# Designing a minibinder against a MazG-like domain

The target is an NTP pyrophosphohydrolase MazG-like domain-containing protein from Actinomycetes.

Target sequence: MSRPDSRTADEAVPGNLADLAAVVAGHIRRHFPAEEERHRQVLALAEEVGEFVGAYRRWAGMARRTGGFDDVRDELADVVMTAYVTAHVLEIDLDAAWRAKAEQIMTRGWRDAPDGGG

Starting binder sequence: SEERERERRALIEASEELGELFFELFDDDGAYFMLMAAADELRENPEAYPPIRRIYEEMLERFEEALAEQ

This is the structural model for those sequences.
């Protein structure tokens, strides 16, 4: 019988990705100088995208090893989390960037937003 | 300097070679993506050499450990 991780109760897990990423980044930072931390984190994002691609290839039958769809889903979630950790390390407000990008798309339409409309 | 430029080019080539080996021998897309991205950064940013050199050395150690487990 498995139990939920008791450390996920109250205060232990922030309710949004940016706050959770800040906690994760704090754990990572204690092992590297700050400049190296940025390089490592940017490369960690590249690695995580590769992990997702590999999981997809295994599930789809395109790799020597095989894998299940749960791994594909989990690795995609890891890509999103790693992107937020990377944003935190680079001091990017990713939620704000996402909202600005989304507003551009929704305001300008999908392909033909008017430039003169503002 | 010319010496720094040669060292940077050598690390670029070594990183790409190691990434290809991870992919060919272990189906390790993650290590491949990471090492190719590191090589690309080195092409454009000479100041990235010291941290990427250390990352490469850690990846080489991971590769050697993976070989020993076969």
């Amino acid at each position: 019988m498995s139990r939920p991780d008791s450390r996920t109760a109250d205060e232990a897990v922030p309710g949004n990705l940016a706050d959770l990423a800040a906690v994760v980044a704090g754990h990572i930072r204690r092992h590297f100088p700050a400049e190296e931390e940025r390089h490592r984190q940017v490369l960690a994002l590249a690695e995580e995208v590769g992990e997702f691609v590999g999981a997809y290839r295994r599930w789809a039958g395109m790799a020597r090893r095989t894998g299940g769809f749960d791994d594909v889903r989990d690795e995609l979630a890891d890509v999103v989390m790693t992107a937020y950790v990377t944003a935190h390390v680079l001091e990017i407000d990713l939620d704000a960037a996402w909202r600005a990008k989304a507003e551009q798309i929704m305001t300008r339409g999908w392909r033909d937003a008017p430039d003169g409309g503002g | 300097s010319e010496e720094r430029e040669r060292e940077r080019r050598a690390l670029i080539e070594a990183s790409e070679e190691l990434g290809e080996l991870f992919f060919e021998l272990f189906d390790d897309d993650g290590a491949y993506f990471m090492l190719m991205a590191a090589a690309d950064e080195l092409r454009e940013n000479p100041e990235a050499y010291p941290p990427i050199r250390r990352i490469y050395e850690e990846m080489l150690e991971r590769f050697e450990e993976a070989l020993a487990e076969q």

All structures and outcomes below are computed predictions, plausible but untested by experiment.

1. For this binder, combining E41→F, R54→E and E58→R is predicted to hinder binding severely. In helix 3, R54 and E58 form salt bridges with the target's E36 and R40. Reversing their charges removes both, setting E54 near the like-charged E36 and leaving R58 against target F32. F41 in helix 2 only grazes target H39, as E41 does, so the charge reversals are the likelier cause. The starting design remains the current lead.

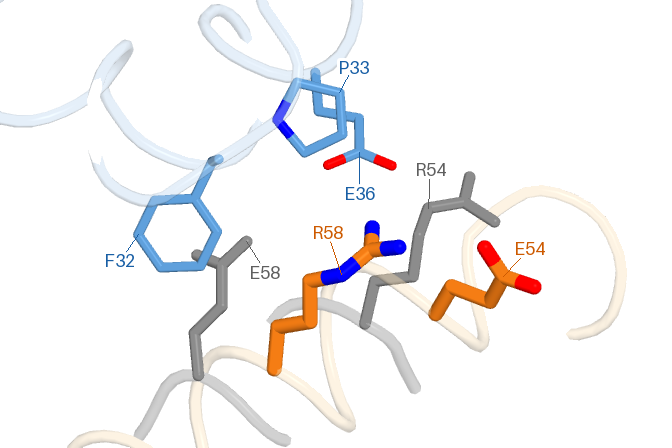
The E58→R and R54→E swaps near target F32, P33 and E36, with the old binder overlaid on the new pose, old side chains gray, new ones orange and target residues blue. Each close-up shows one of several predicted models, with close polar atoms joined by dashes; the text follows the consensus of the predictions, so the two can differ.

2. In the F26→E, M34→L variant, the binder's predicted hold on the target is weaker. E26 in helix 1 gains a salt bridge with target R64, and L34 in helix 2 keeps methionine's contacts with target L43 and E47. However, binder F23 and D27 both lose target R57, which may outweigh the gains. Neither swap is kept.

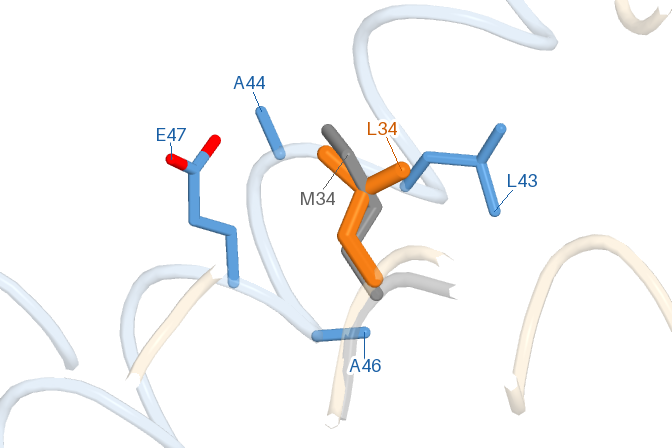
The M34→L swap beside target L43, A46 and E47.

3. The expectation is that I12→V, F26→S and I55→L together weaken binding. Binder position 12 has no stable target contact either way, and S26 gives up phenylalanine's faint touch on target R64 and R65. I55 in helix 3 rests against target R40 and L43, which leucine only brushes, suggesting that side-chain shape matters here. The current lead stands.

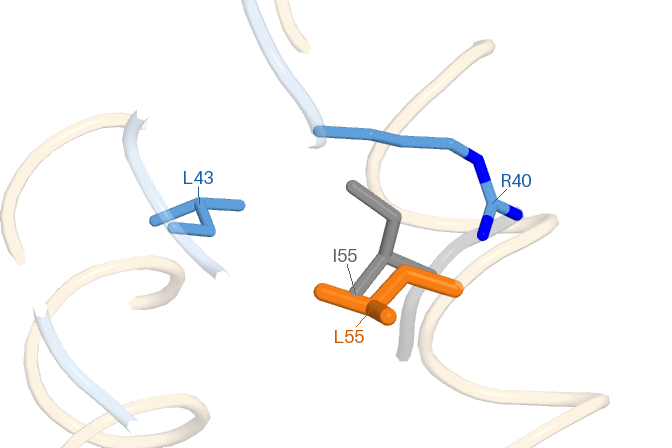
The I55→L swap beside target R40 and L43.

4. For this binder, pairing L25→E with A38→F is predicted to hinder binding. Position 25 stays marginal to target R64, and position 38 in helix 2 still meets target L43. Elsewhere, binder P51 loses target H39, and binder R54 approaches the like-charged target R40. The bulky ring may displace helix 3, and the pair is dropped.

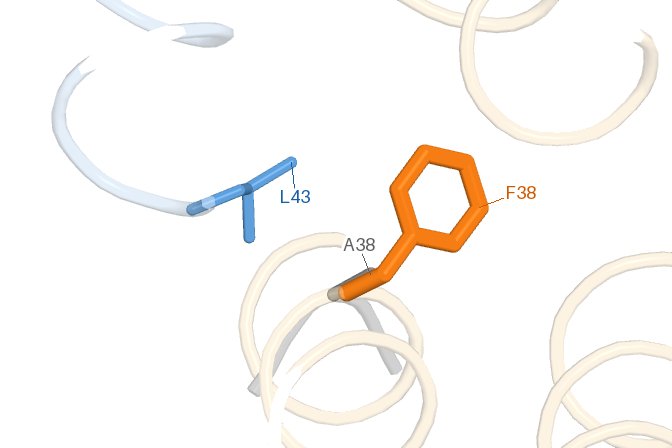
The A38→F swap beside target L43.

5. In the D27→S, A48→R variant, the modelled hold is much weaker, and no reliable bound arrangement emerges. The binder's loop residue D27 pairs with target R57 and contacts R64 and R65, whereas A48 in helix 3 only skims target H39. Serine cannot offset those arginines' charge, which plausibly contributes. The current lead is retained.

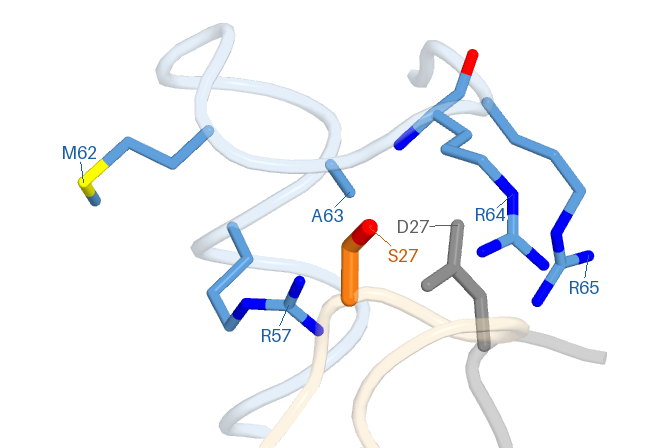
The D27→S swap, overlaid on the earlier design's pose, with target R57, R64 and R65.

6. The forecast is that A38→V with A48→G greatly weakens binding. V38 keeps the contact with target L43, G48 loses a faint one with H39, and binder R54 again nears target R40. These small changes hardly explain the drop, although valine and glycine both favor helices less than alanine does. The variant is set aside.

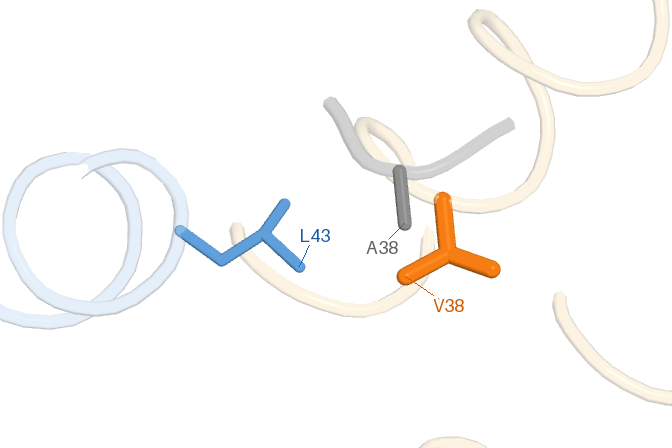
The A38→V swap beside target L43.

7. For this binder, the combination of F23→D, P51→Y and I55→D is predicted to hinder binding severely, leaving its placement uncertain. The original residues lie against target R57, H39, and the R40 and L43 pair, respectively. Aspartates at 23 and 55 remove nonpolar surface from two helices, probably at a cost that the nearby arginines cannot repay. None is kept.

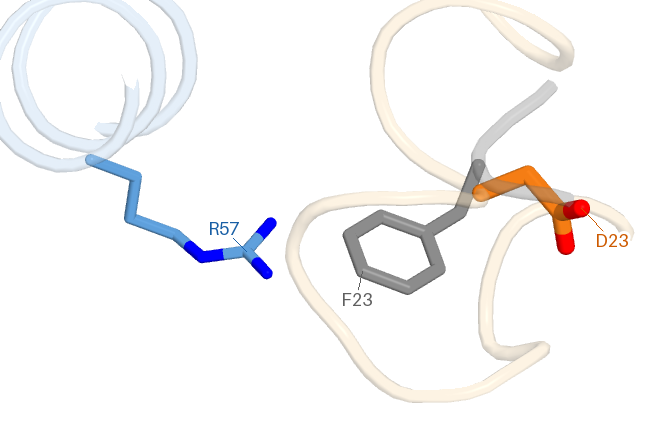
The F23→D swap beside target R57.

8. In the D27→E, M34→K variant, the predicted hold is stronger. Glutamate, one carbon longer than aspartate, keeps the salt bridge with target R57, adds bridges with R64 and R65, and hydrogen-bonds to their backbone. K34 preserves methionine's contacts with target L43 and E47 while adding a salt bridge to E47. Both swaps appear to suit their surroundings, though their contributions cannot be separated. This variant becomes the current lead.

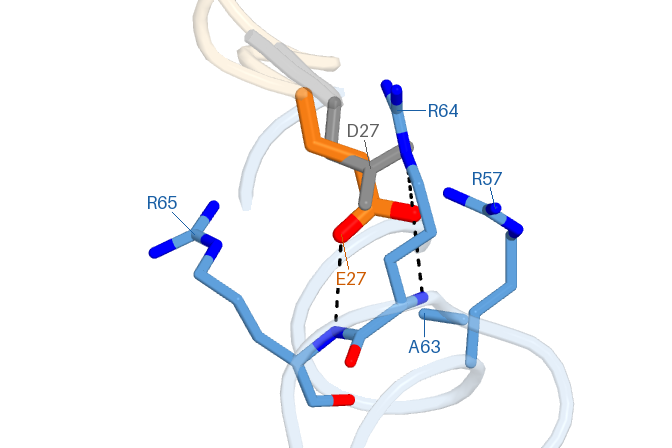
The D27→E swap with target R57, A63, R64 and R65.

9. The expectation is that D29→Q, K34→V and P51→N together greatly weaken binding. Q29 in helix 2 still sits over target G50 and G54, but loses the salt bridge with R57. The short, uncharged V34 loses target L43 and the bridge to E47. N51 gains a hydrogen bond to target H39, apparently too little compensation. The current lead stands.

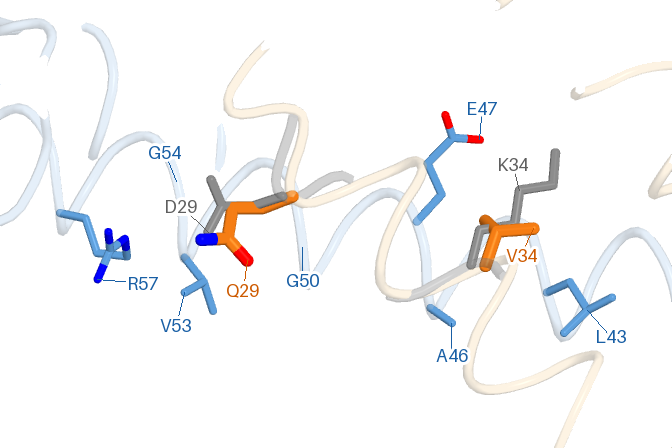
The D29→Q and K34→V swaps with target L43, E47, G50, G54 and R57.

10. For this binder, combining E24→P, F26→M and E58→R is predicted to hinder binding severely, with no dependable bound structure. In the current lead, E24 and F26 make backbone hydrogen bonds to target R64 and R65. Proline may distort this end of helix 1, while R58 cannot replace glutamate's salt bridge with target R40. The swaps are discarded.

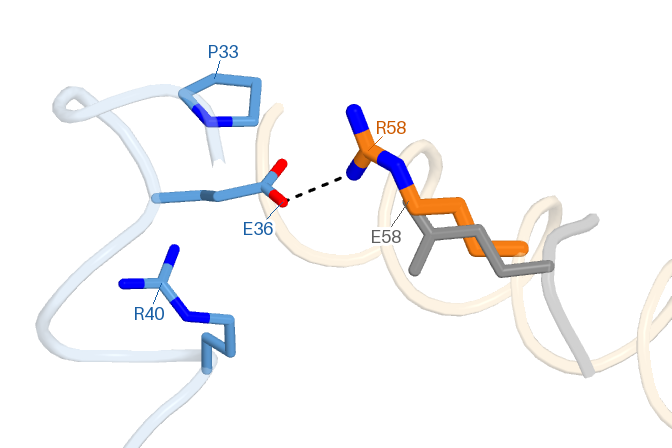
The E58→R swap near target E36 and R40.

11. In the F23→W, E41→K, E58→G variant, the computed hold is far weaker, and the binder finds no convincing position. Glycine removes the salt bridge with target R40, and tryptophan may fit poorly where F23 meets target R57. E41 only grazes target H39, so its role is harder to judge. The current lead is unchanged.

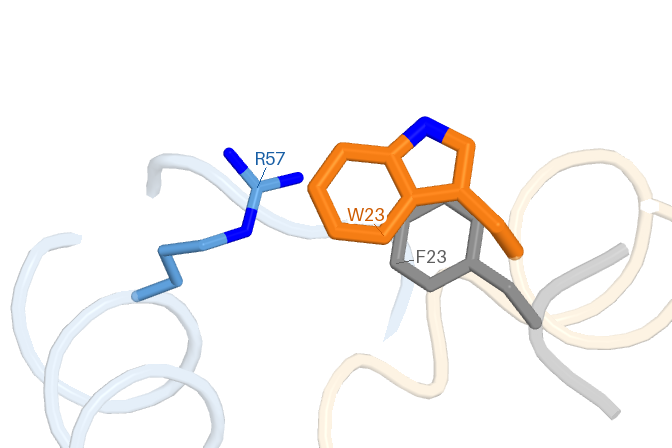
The F23→W swap beside target R57.

12. The forecast is that F23→E with D29→P greatly weakens binding, and the complex cannot be modelled reliably. Both original residues engage target R57, F23 through its ring and D29 through its charge. The variant removes both features, and the added glutamate seems an inadequate substitute. It is not carried forward.

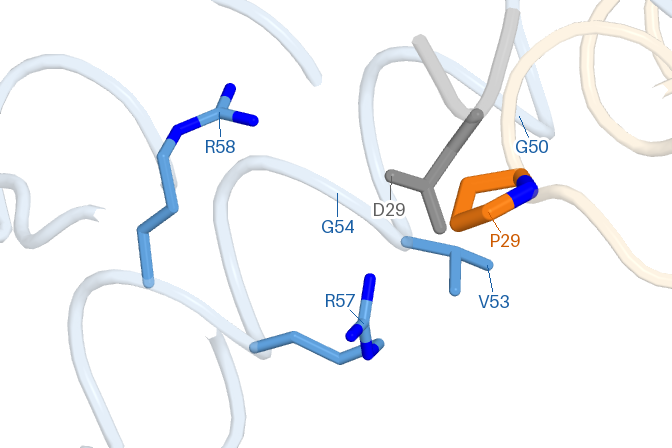
The D29→P swap, overlaid on the earlier design's pose, with target G50, G54 and R57.

13. For this binder, the set E27→Q, K34→H and P51→H is predicted to hinder binding severely, leaving the binding mode unresolved. Glutamine has glutamate's length but no charge for target R57, R64 and R65, and mostly neutral histidine is a poor partner for target E47. These losses are plausible causes, though H51 also replaces a contact with target E36 and H39. The current lead stays.

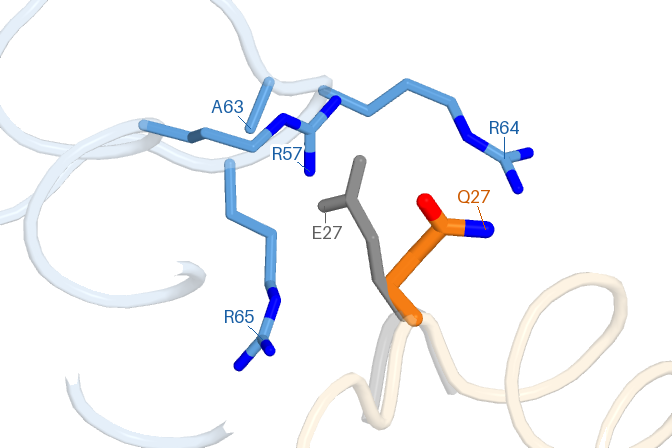
The E27→Q swap with target R57, R64 and R65.

14. In the F26→Y, E27→Y variant, the predicted hold is much weaker. Y27 lies against target R64 and hydrogen-bonds to it, but forms none of glutamate's salt bridges. Binder positions 24 and 26 also lose their backbone hydrogen bonds to target R64 and R65. This arginine-rich loop seems to prefer an acid to an aromatic ring, and the pair is dropped.

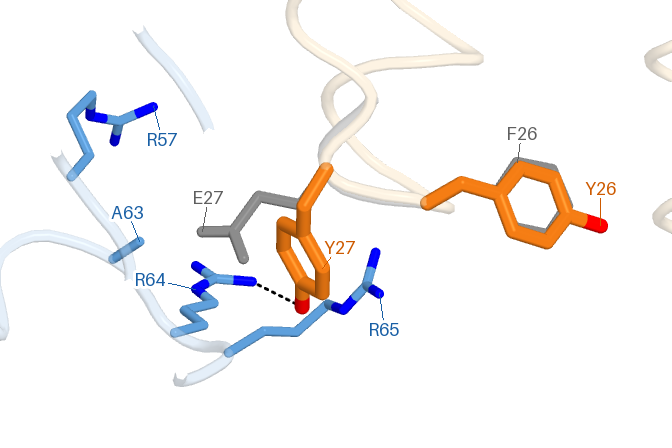
The E27→Y and F26→Y swaps with target R57, R64 and R65.

15. The expectation is that A37→L, P51→V and R54→Y together greatly weaken binding. Position 37 remains peripheral to target L43 and A46, and V51 keeps proline's contacts. Y54 trades the salt bridge with target E36 for contacts with H31, F32 and R40. Binder F23, F33 and A38 lose target R57, V53 and L43, respectively, suggesting a less snug fit overall. The current lead is retained.

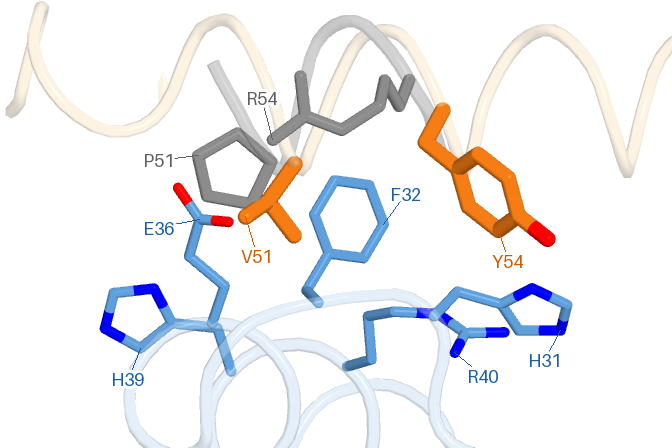
The R54→Y and P51→V swaps with target H31, F32, E36, H39 and R40.

16. For this binder, combining L21→R, E41→I and P51→A is predicted to help binding. Where E41 only brushes target H39, I41 makes nonpolar contact with target L43. A51 keeps target E36 but releases H39, and position 21 stays out of steady contact. The added packing is an attractive explanation, and alanine may also steady helix 3, but no swap is tested alone. This variant becomes the current lead.

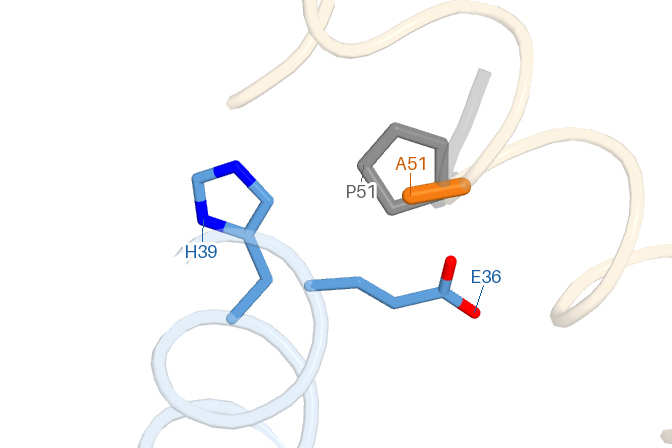
The P51→A swap beside target E36 and H39.

17. In the E27→D, R54→E, E58→R variant, the modelled hold is far weaker, with no trustworthy placement on the target. Aspartate shortens the side chain reaching target R64 and R65, but the starting design accommodates it. The reversals in helix 3 seem likelier culprits, since they oppose the pairing with target E36 and R40, as in variant 1. The current lead stands.

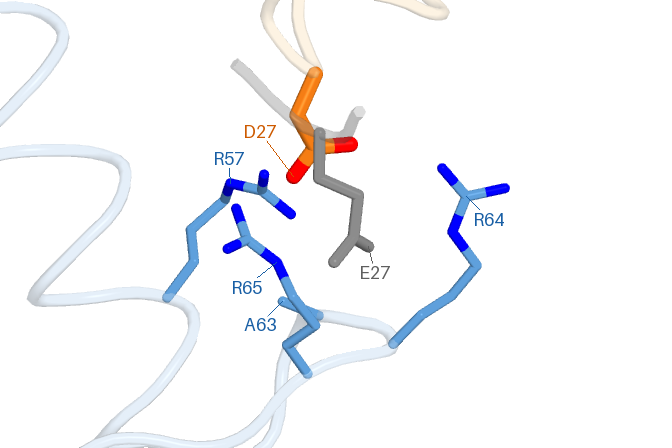
The E27→D swap, overlaid on the earlier design's pose, with target R57, R64 and R65.

The best design overall is variant 16, which carries L21→R, D27→E, M34→K, E41→I and P51→A. It is predicted to bind far better than the starting design, and its interface is modelled with confidence.

Final binder sequence: SEERERERRALIEASEELGERFFELFEDDGAYFKLMAAADILRENPEAYPAIRRIYEEMLERFEEALAEQ

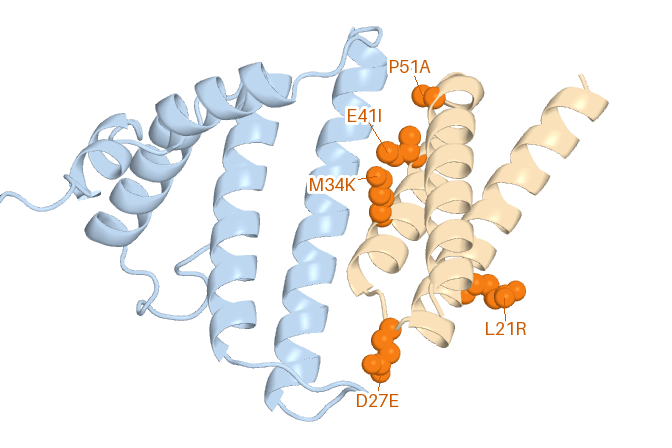
The final complex, with the target pale blue, the binder pale orange and side chains that differ from the start shown as orange spheres.

For this target, the predictions favor complementary charges around a nonpolar center. Binder position 27 suits an acid, apparently glutamate best, facing target R64 and R65, with backbone hydrogen bonds from positions 24 and 26 alongside. Target R57 takes the binder's aromatic F23 and acidic D29. Binder K34 and R62 supply positive charge to target E47, while R54 and E58 in helix 3 match target E36 and R40.

At the center, binder F33 covers target V49, G50 and V53, and the small A38 and nonpolar I41 meet target L43. Binder I55 lies against target R40.

The predictions disfavor reversing or removing the charges at binder positions 54 and 58, neutralizing 27 or 29, replacing F23, and enlarging A38. Because every variant combines several swaps, these preferences are inferences from recurring patterns.